# Side-chain variants of a minibinder against an actinomycete SGNH hydrolase-type esterase

The surface covered by the binder consisted of a hydrophobic patch formed by short helical stretches, a proline-rich loop beside it, and a rim of polar and charged loop residues. It belonged to the target, an SGNH hydrolase-type esterase domain-containing protein from Actinomycetes. The binder was a three-helix minibinder of 72 residues.

Target sequence: MPAPMFTVLGDSFAQGRGDPAPGGGYLGWVPRVAAALGIPPSRVRNLGEHGATTQTVVDRQLALATAARSRLVGITVGGNDLVSDYSRPRFEDNLAAIFEALAVPGTVAFTITFPDIPGRLPIPPGLRDLLRERFDAANAYIRPLAARLGMPCFDLAHADGTDDPSLWNPDGIHPSPRGYEAVAEGFVTLLRAGGGEGAPARGNSEAMAFGP

Starting binder sequence: NRYPREEKKARLIELIDELLEEVRQHGPPDLLEMLKLIFDSVKRNIDNLSTSWINGQITFLEILLAEARRRR

All structures and binding outcomes described here were predicted computationally, and none was measured.

Helix 2 of the starting binder supplied most of the interface. Its Met34, Leu37, Ile38, Phe39 and Val42 covered the patch around target Val83, Leu127 and Leu131. At one end of the helix, binder Asp30 paired with target Arg17, and binder Glu33 hydrogen-bonded to target His50. At the other, binder Ser41, Arg44 and Asn45 converged on target Asp85. Helix 3 lay along the target segment from Ile123 to Leu127. Each round was built on the best design so far, called the current lead, and compared with it.

## 1. Ser41 to Thr

Mutating binder Ser41 to Thr gave a loss of predicted affinity. The serine, on helix 2, had hydrogen-bonded to the backbone of target Ser84 and Asp85 and to the Asp85 side chain. Threonine kept only the contacts with Ser84, and binder Asn45 also lost its bond to Asp85. The added methyl group probably kept the hydroxyl from sitting as it had in serine. The mutation was dropped.

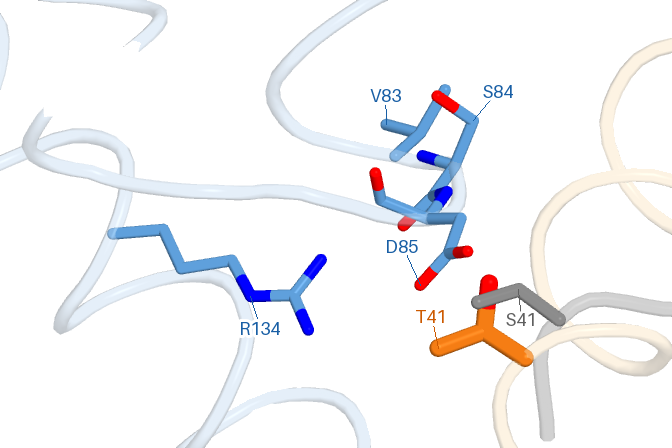
Binder Ser41 to Thr beside target Val83, Ser84, Asp85 and Arg134, with the old side chain in gray, the new one in orange and target residues in blue. Here and below, any dashes link polar atoms that lie close in one sampled model; a bond that most other predictions lack is treated as absent in the text.

## 2. Leu19 to Val

With Leu19 changed to Val, the binder was expected to grip the target about as tightly as the current lead. This helix 1 leucine had only grazed target Pro122, and the shorter valine made no lasting contact. Binder Phe39 also lost its contact with target Ile123. Leucine evidently contributed little here, and the starting design remained the lead.

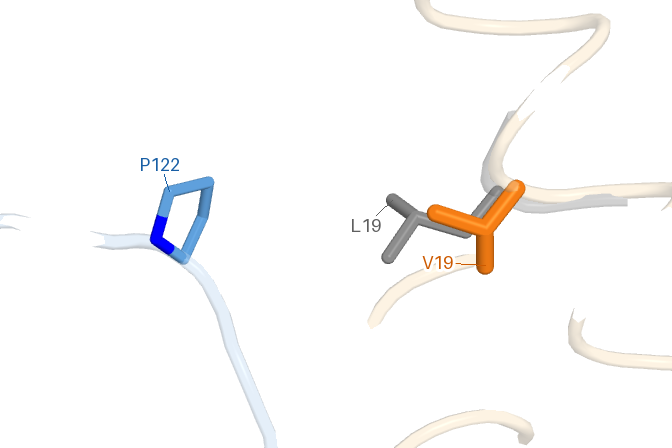
Binder Leu19 to Val, with target Pro122.

## 3. Arg44 to Asn

Predicted binding was impaired in the Arg44 to Asn variant. The arginine had reached from binder helix 2 to form a salt bridge with target Asp85. Asparagine, shorter and neutral, found no stable partner, and the bond from binder Asn45 to Asp85 disappeared too. This suggested that the carboxylate was better served by a long, positive side chain, and Arg44 was retained.

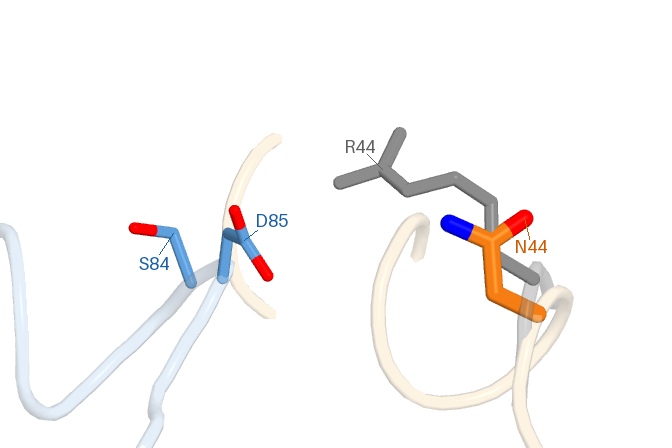
Binder Arg44 to Asn, with target Ser84 and Asp85.

## 4. Leu19 to Tyr

Leu19 to Tyr on the binder raised predicted binding above that of the current lead. Where leucine had merely brushed target Pro122, tyrosine hydrogen-bonded to its backbone. Binder Leu64 gained packing against target Ile123 and Pro124, while binder Leu35 and Phe60 eased away from Pro122 and Ile123, respectively. Tyrosine's reach and hydroxyl, which both leucine and valine lack, probably explained the gain. The variant became the current lead.

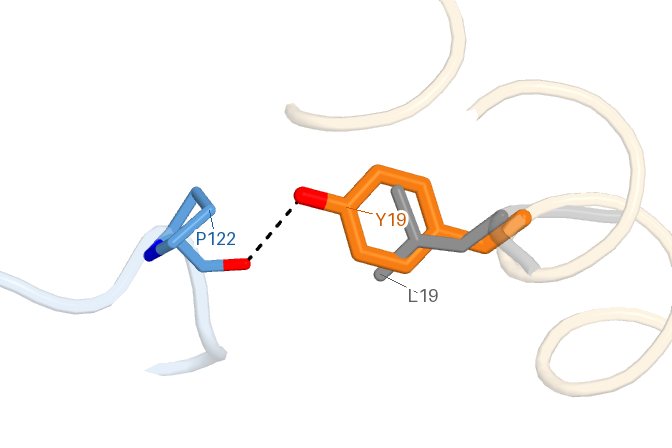
Binder Leu19 to Tyr, with target Pro122.

## 5. Ile38 to Phe and Gln57 to Val

The variant combining Ile38 to Phe with Gln57 to Val was predicted to bind far less avidly than the current lead. Binder Ile38, midway along helix 2, had nestled among target Val83, Leu127 and Leu131, and phenylalanine traded the Val83 contact for one with Ile123. On helix 3, Gln57 had touched target Pro124 and Gly126 and hydrogen-bonded to the Leu127 backbone, whereas valine simply rested against Pro124 and Leu127. A poorly fitting ring was a plausible cause, but the two effects could not be separated. Neither mutation was kept.

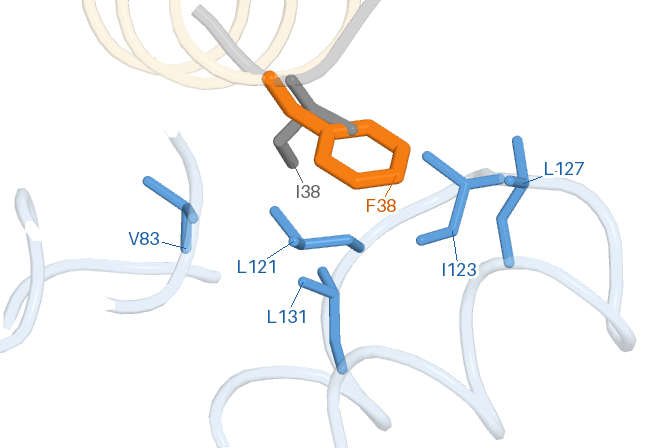
Binder Ile38 to Phe, with target Val83, Leu121, Ile123, Leu127 and Leu131.

## 6. Gln57 to Met

After binder Gln57 was mutated to Met, computed affinity for the target was maintained. Methionine gave up the backbone hydrogen bond and the contact with target Gly126, and lay against Pro124 and Leu127, as valine had. The bond therefore seemed replaceable by packing, which cast suspicion on Phe38 in the previous round without clearing Val57. The lead kept Gln57.

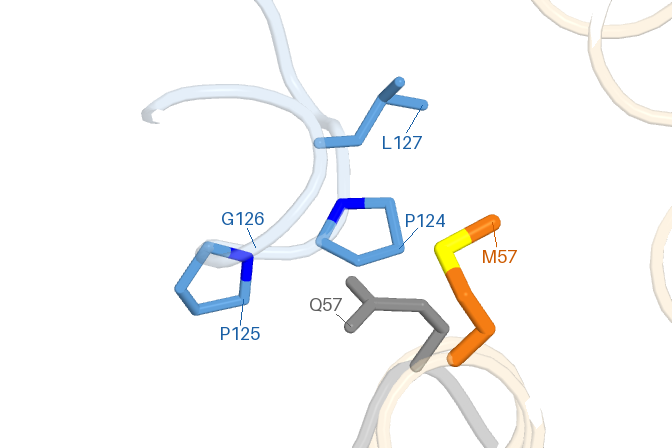
Binder Gln57 to Met, with target Pro124, Pro125, Gly126 and Leu127.

## 7. Ile38 to Trp

Mutating binder Ile38 to Trp gave a large loss of predicted affinity. The variant could not be placed reliably on the target, so its contacts were unknown. The space that isoleucine filled among target Val83, Leu127 and Leu131 was probably too small for an indole ring. Ile38 stayed.

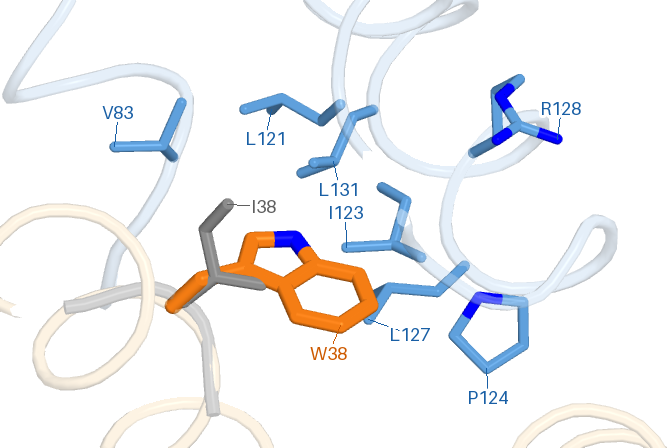
Binder Ile38 to Trp, laid onto the earlier design's pose, with target residues including Val83, Ile123, Leu127 and Leu131.

## 8. Ser41 to Val

Once Ser41 was changed to Val, the binder was expected to hold the target more loosely than the current lead did. Valine still touched target Ser84 but had no hydroxyl to bond with the Ser84 backbone or with Asp85. Binder Asn45 again lost its bond to Asp85, and binder Leu37 and Phe39 lost packing with target Val83 and Ile123, respectively. Together with the threonine result, this suggested that the site suited a small, unbranched hydrogen-bond donor. The mutation was discarded.

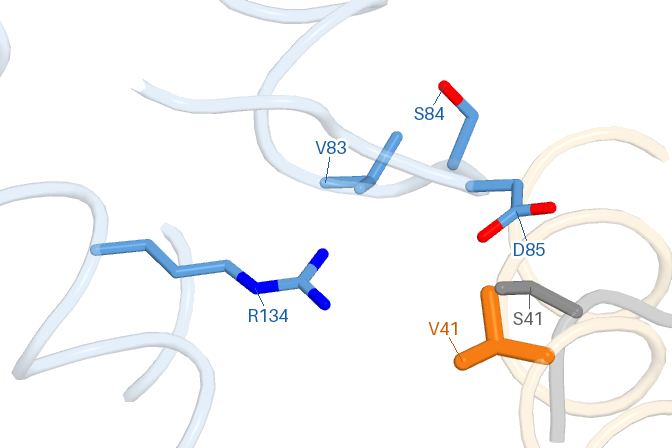
Binder Ser41 to Val, with target Val83, Ser84, Asp85 and Arg134.

## 9. Leu37 to Phe and Leu61 to Phe

Modelled binding was impaired in the variant carrying Leu37 to Phe and Leu61 to Phe. Binder Leu37 had sat against target Asn80, Val83 and Ser84, which the ring only skimmed. On helix 3, position 61 met target Pro124 with either side chain. The looser packing at position 37 was the more visible change, although the round did not isolate it. Both leucines were retained.

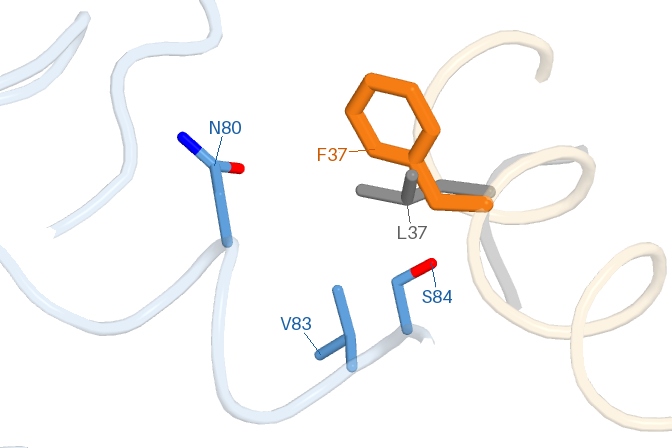
Binder Leu37 to Phe, with target Asn80, Val83 and Ser84.

## 10. Leu35 to Ile and Asn45 to Arg

Leu35 to Ile and Asn45 to Arg, both on binder helix 2, brought predicted binding below that of the current lead. Leu35 had made glancing contact with target Pro122 and Ile123, and isoleucine brushed only Ile123. Arginine gave up the hydrogen bond from Asn45 to target Asp85 and placed a positive charge near target Arg134. Binder Leu64 also lost its packing with target Pro124. Repulsion and the missing bond may have contributed, though a cost from Ile35 could not be excluded. The pair was dropped.

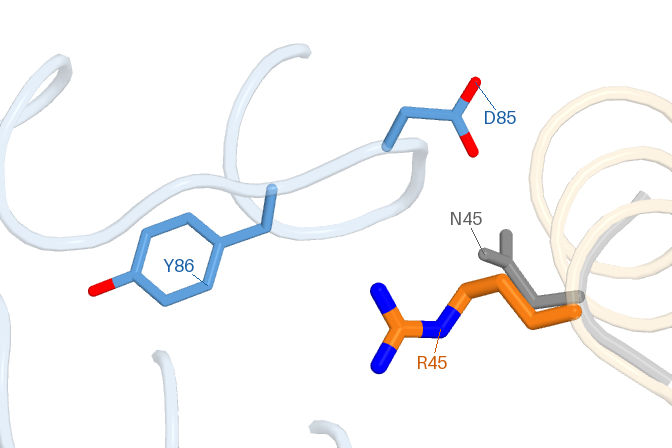
Binder Asn45 to Arg, with target Asp85 and Tyr86.

## 11. Arg24 to Glu and Leu64 to Tyr

The variant with Arg24 to Glu and Leu64 to Tyr was predicted to bind about as well as the current lead. Binder position 24, on helix 1, had no persistent target contact with either charge. On helix 3, tyrosine lost the packing of Leu64 against target Ile123 and Pro124. Meanwhile binder Trp53 gained a hydrogen bond to the target Gly126 backbone and binder Phe60 regained contact with Ile123, perhaps offsetting that loss. The lead was unchanged.

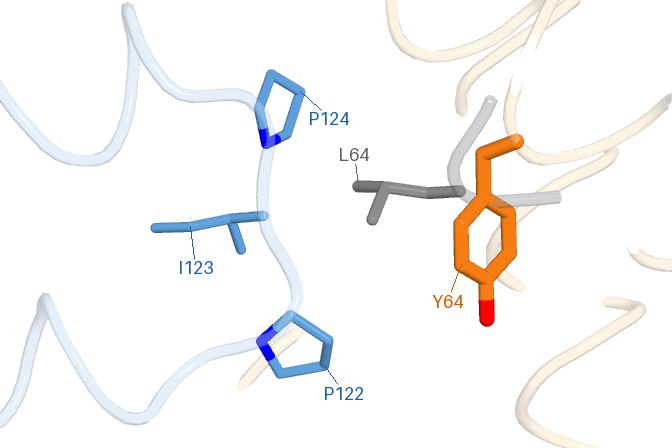
Binder Leu64 to Tyr, with target Pro122, Ile123 and Pro124.

## 12. Met34 to Tyr and Ile38 to Tyr

With Met34 to Tyr and Ile38 to Tyr in the binder, computed affinity worsened greatly. Met34 had lain against target Val83 and Ile173. Its replacement left Val83, contacted Ile173 and His174, and hydrogen-bonded to target Ser12. Binder Tyr38 kept isoleucine's partners and added packing with target Ile123 and hydrogen bonds to the backbone of Val83 and Leu127. Elsewhere, binder Phe39 lost contact with target Pro124, and binder Asn45 its bond to Asp85.

The added contacts did not account for so large a loss. Every variant with an aromatic residue at position 38 had fared far worse, which suggested crowding, although Tyr34 may have shared the responsibility. Neither mutation was carried forward.

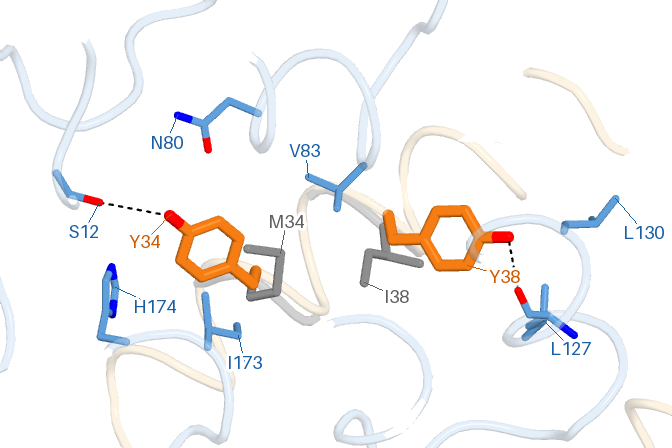
Binder Met34 to Tyr and Ile38 to Tyr, with target residues including Ser12, Val83, Leu127, Ile173 and His174.

## 13. Leu32 to His

Mutating binder Leu32 to His gave a gain in predicted affinity. Neither side chain at this helix 2 position engaged the target consistently, and the only new contact was renewed packing of binder Leu35 against target Pro122. A subtle shift of the helix was possible, but the contacts did not establish a cause. The variant, carrying Tyr19 and His32, became the current lead.

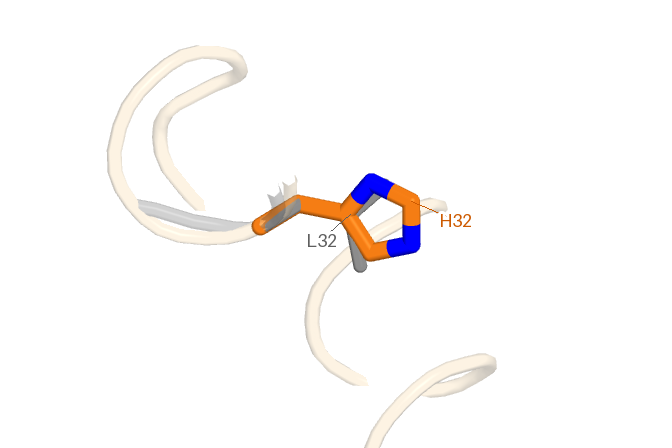
Binder Leu32 to His, with no target residue near enough to be drawn.

## 14. Leu31 to Phe

With Leu31 changed to Phe, the binder was expected to grip the target less tightly than the current lead. Both side chains, near the start of helix 2, contacted target Pro122 and Asp171. Binder Asp30 lost its packing against target Arg17, while binder Gln57 gained a bond to the target Gly126 backbone. The ring may have disturbed the neighboring Asp30, though the evidence was thin. Leu31 was retained.

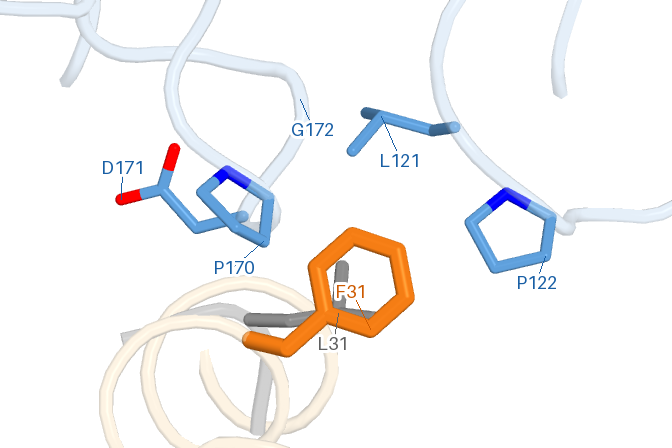
Binder Leu31 to Phe, with target Leu121, Pro122, Pro170, Asp171 and Gly172.

## 15. Leu61 to Met

Predicted binding was essentially unchanged in the Leu61 to Met variant. Methionine rested on target Pro124 as leucine had, and binder Gln57 moved its backbone hydrogen bond from target Leu127 to Gly126. A flexible hydrophobic residue of similar size apparently covered the proline equally well. The lead kept Leu61.

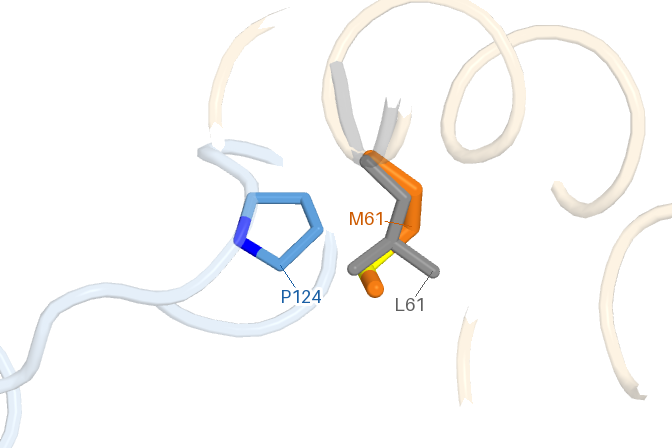
Binder Leu61 to Met, with target Pro124.

## 16. Lys8 to Ala and Phe60 to Gly

Lys8 to Ala and Phe60 to Gly on the binder lifted predicted binding above that of the current lead. Position 8, on helix 1, had no lasting target contact before or after. On helix 3, Phe60 had leaned on target Pro124 and Pro125, which glycine scarcely reached, and binder Gln57 gained a hydrogen bond to the target Gly126 backbone. Removing the ring may have let helix 3 settle against the target, but neither mutation was tested alone. Both were kept.

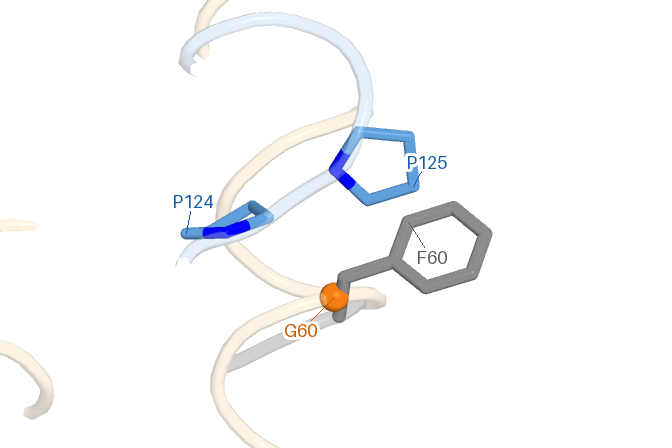
Binder Phe60 to Gly, with target Pro124 and Pro125.

## The resulting design and the target's preferences

The best design overall carried Lys8 to Ala, Leu19 to Tyr, Leu32 to His and Phe60 to Gly. It was predicted to bind far better than the starting design, and its interface was modelled with confidence.

Final binder sequence: NRYPREEAKARLIELIDEYLEEVRQHGPPDLHEMLKLIFDSVKRNIDNLSTSWINGQITGLEILLAEARRRR

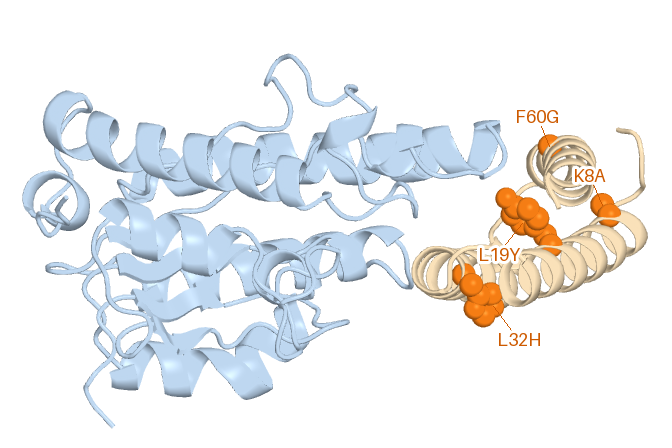
The whole final complex, with the target in pale blue, the binder in pale orange and the side chains that differ from the start as orange spheres.

The predictions favored a hydrophobic face on binder helix 2, made of Leu31, Met34, Leu35, Leu37, Ile38, Phe39 and Val42, over target Val83, Leu127, Leu131 and the proline-rich loop. At target Asp85 they favored a small hydroxyl at binder position 41, a long cation at 44 and probably a neutral amide at 45. Binder Asp30 and Glu33 held the opposite rim and Trp53 covered target Gly126 and Leu127, though none of these was varied.

Along the proline-rich loop, the predictions favored hydrogen bonding to the target backbone from binder Tyr19. Glutamine or methionine served at binder position 57 and leucine or methionine at 61, while the ring at 60 was dispensable, at least alongside Ala8. Histidine was preferred to leucine at 32 for reasons that remained unclear.

The predictions argued most strongly against aromatic residues at binder position 38. They also disfavored β-branched residues at 41, loss of the salt bridge at 44 and phenylalanine at 31. Phenylalanine at 37 or 61, tyrosine at 34, and arginine at 45 near target Arg134 were suspect on the weaker evidence of paired mutations.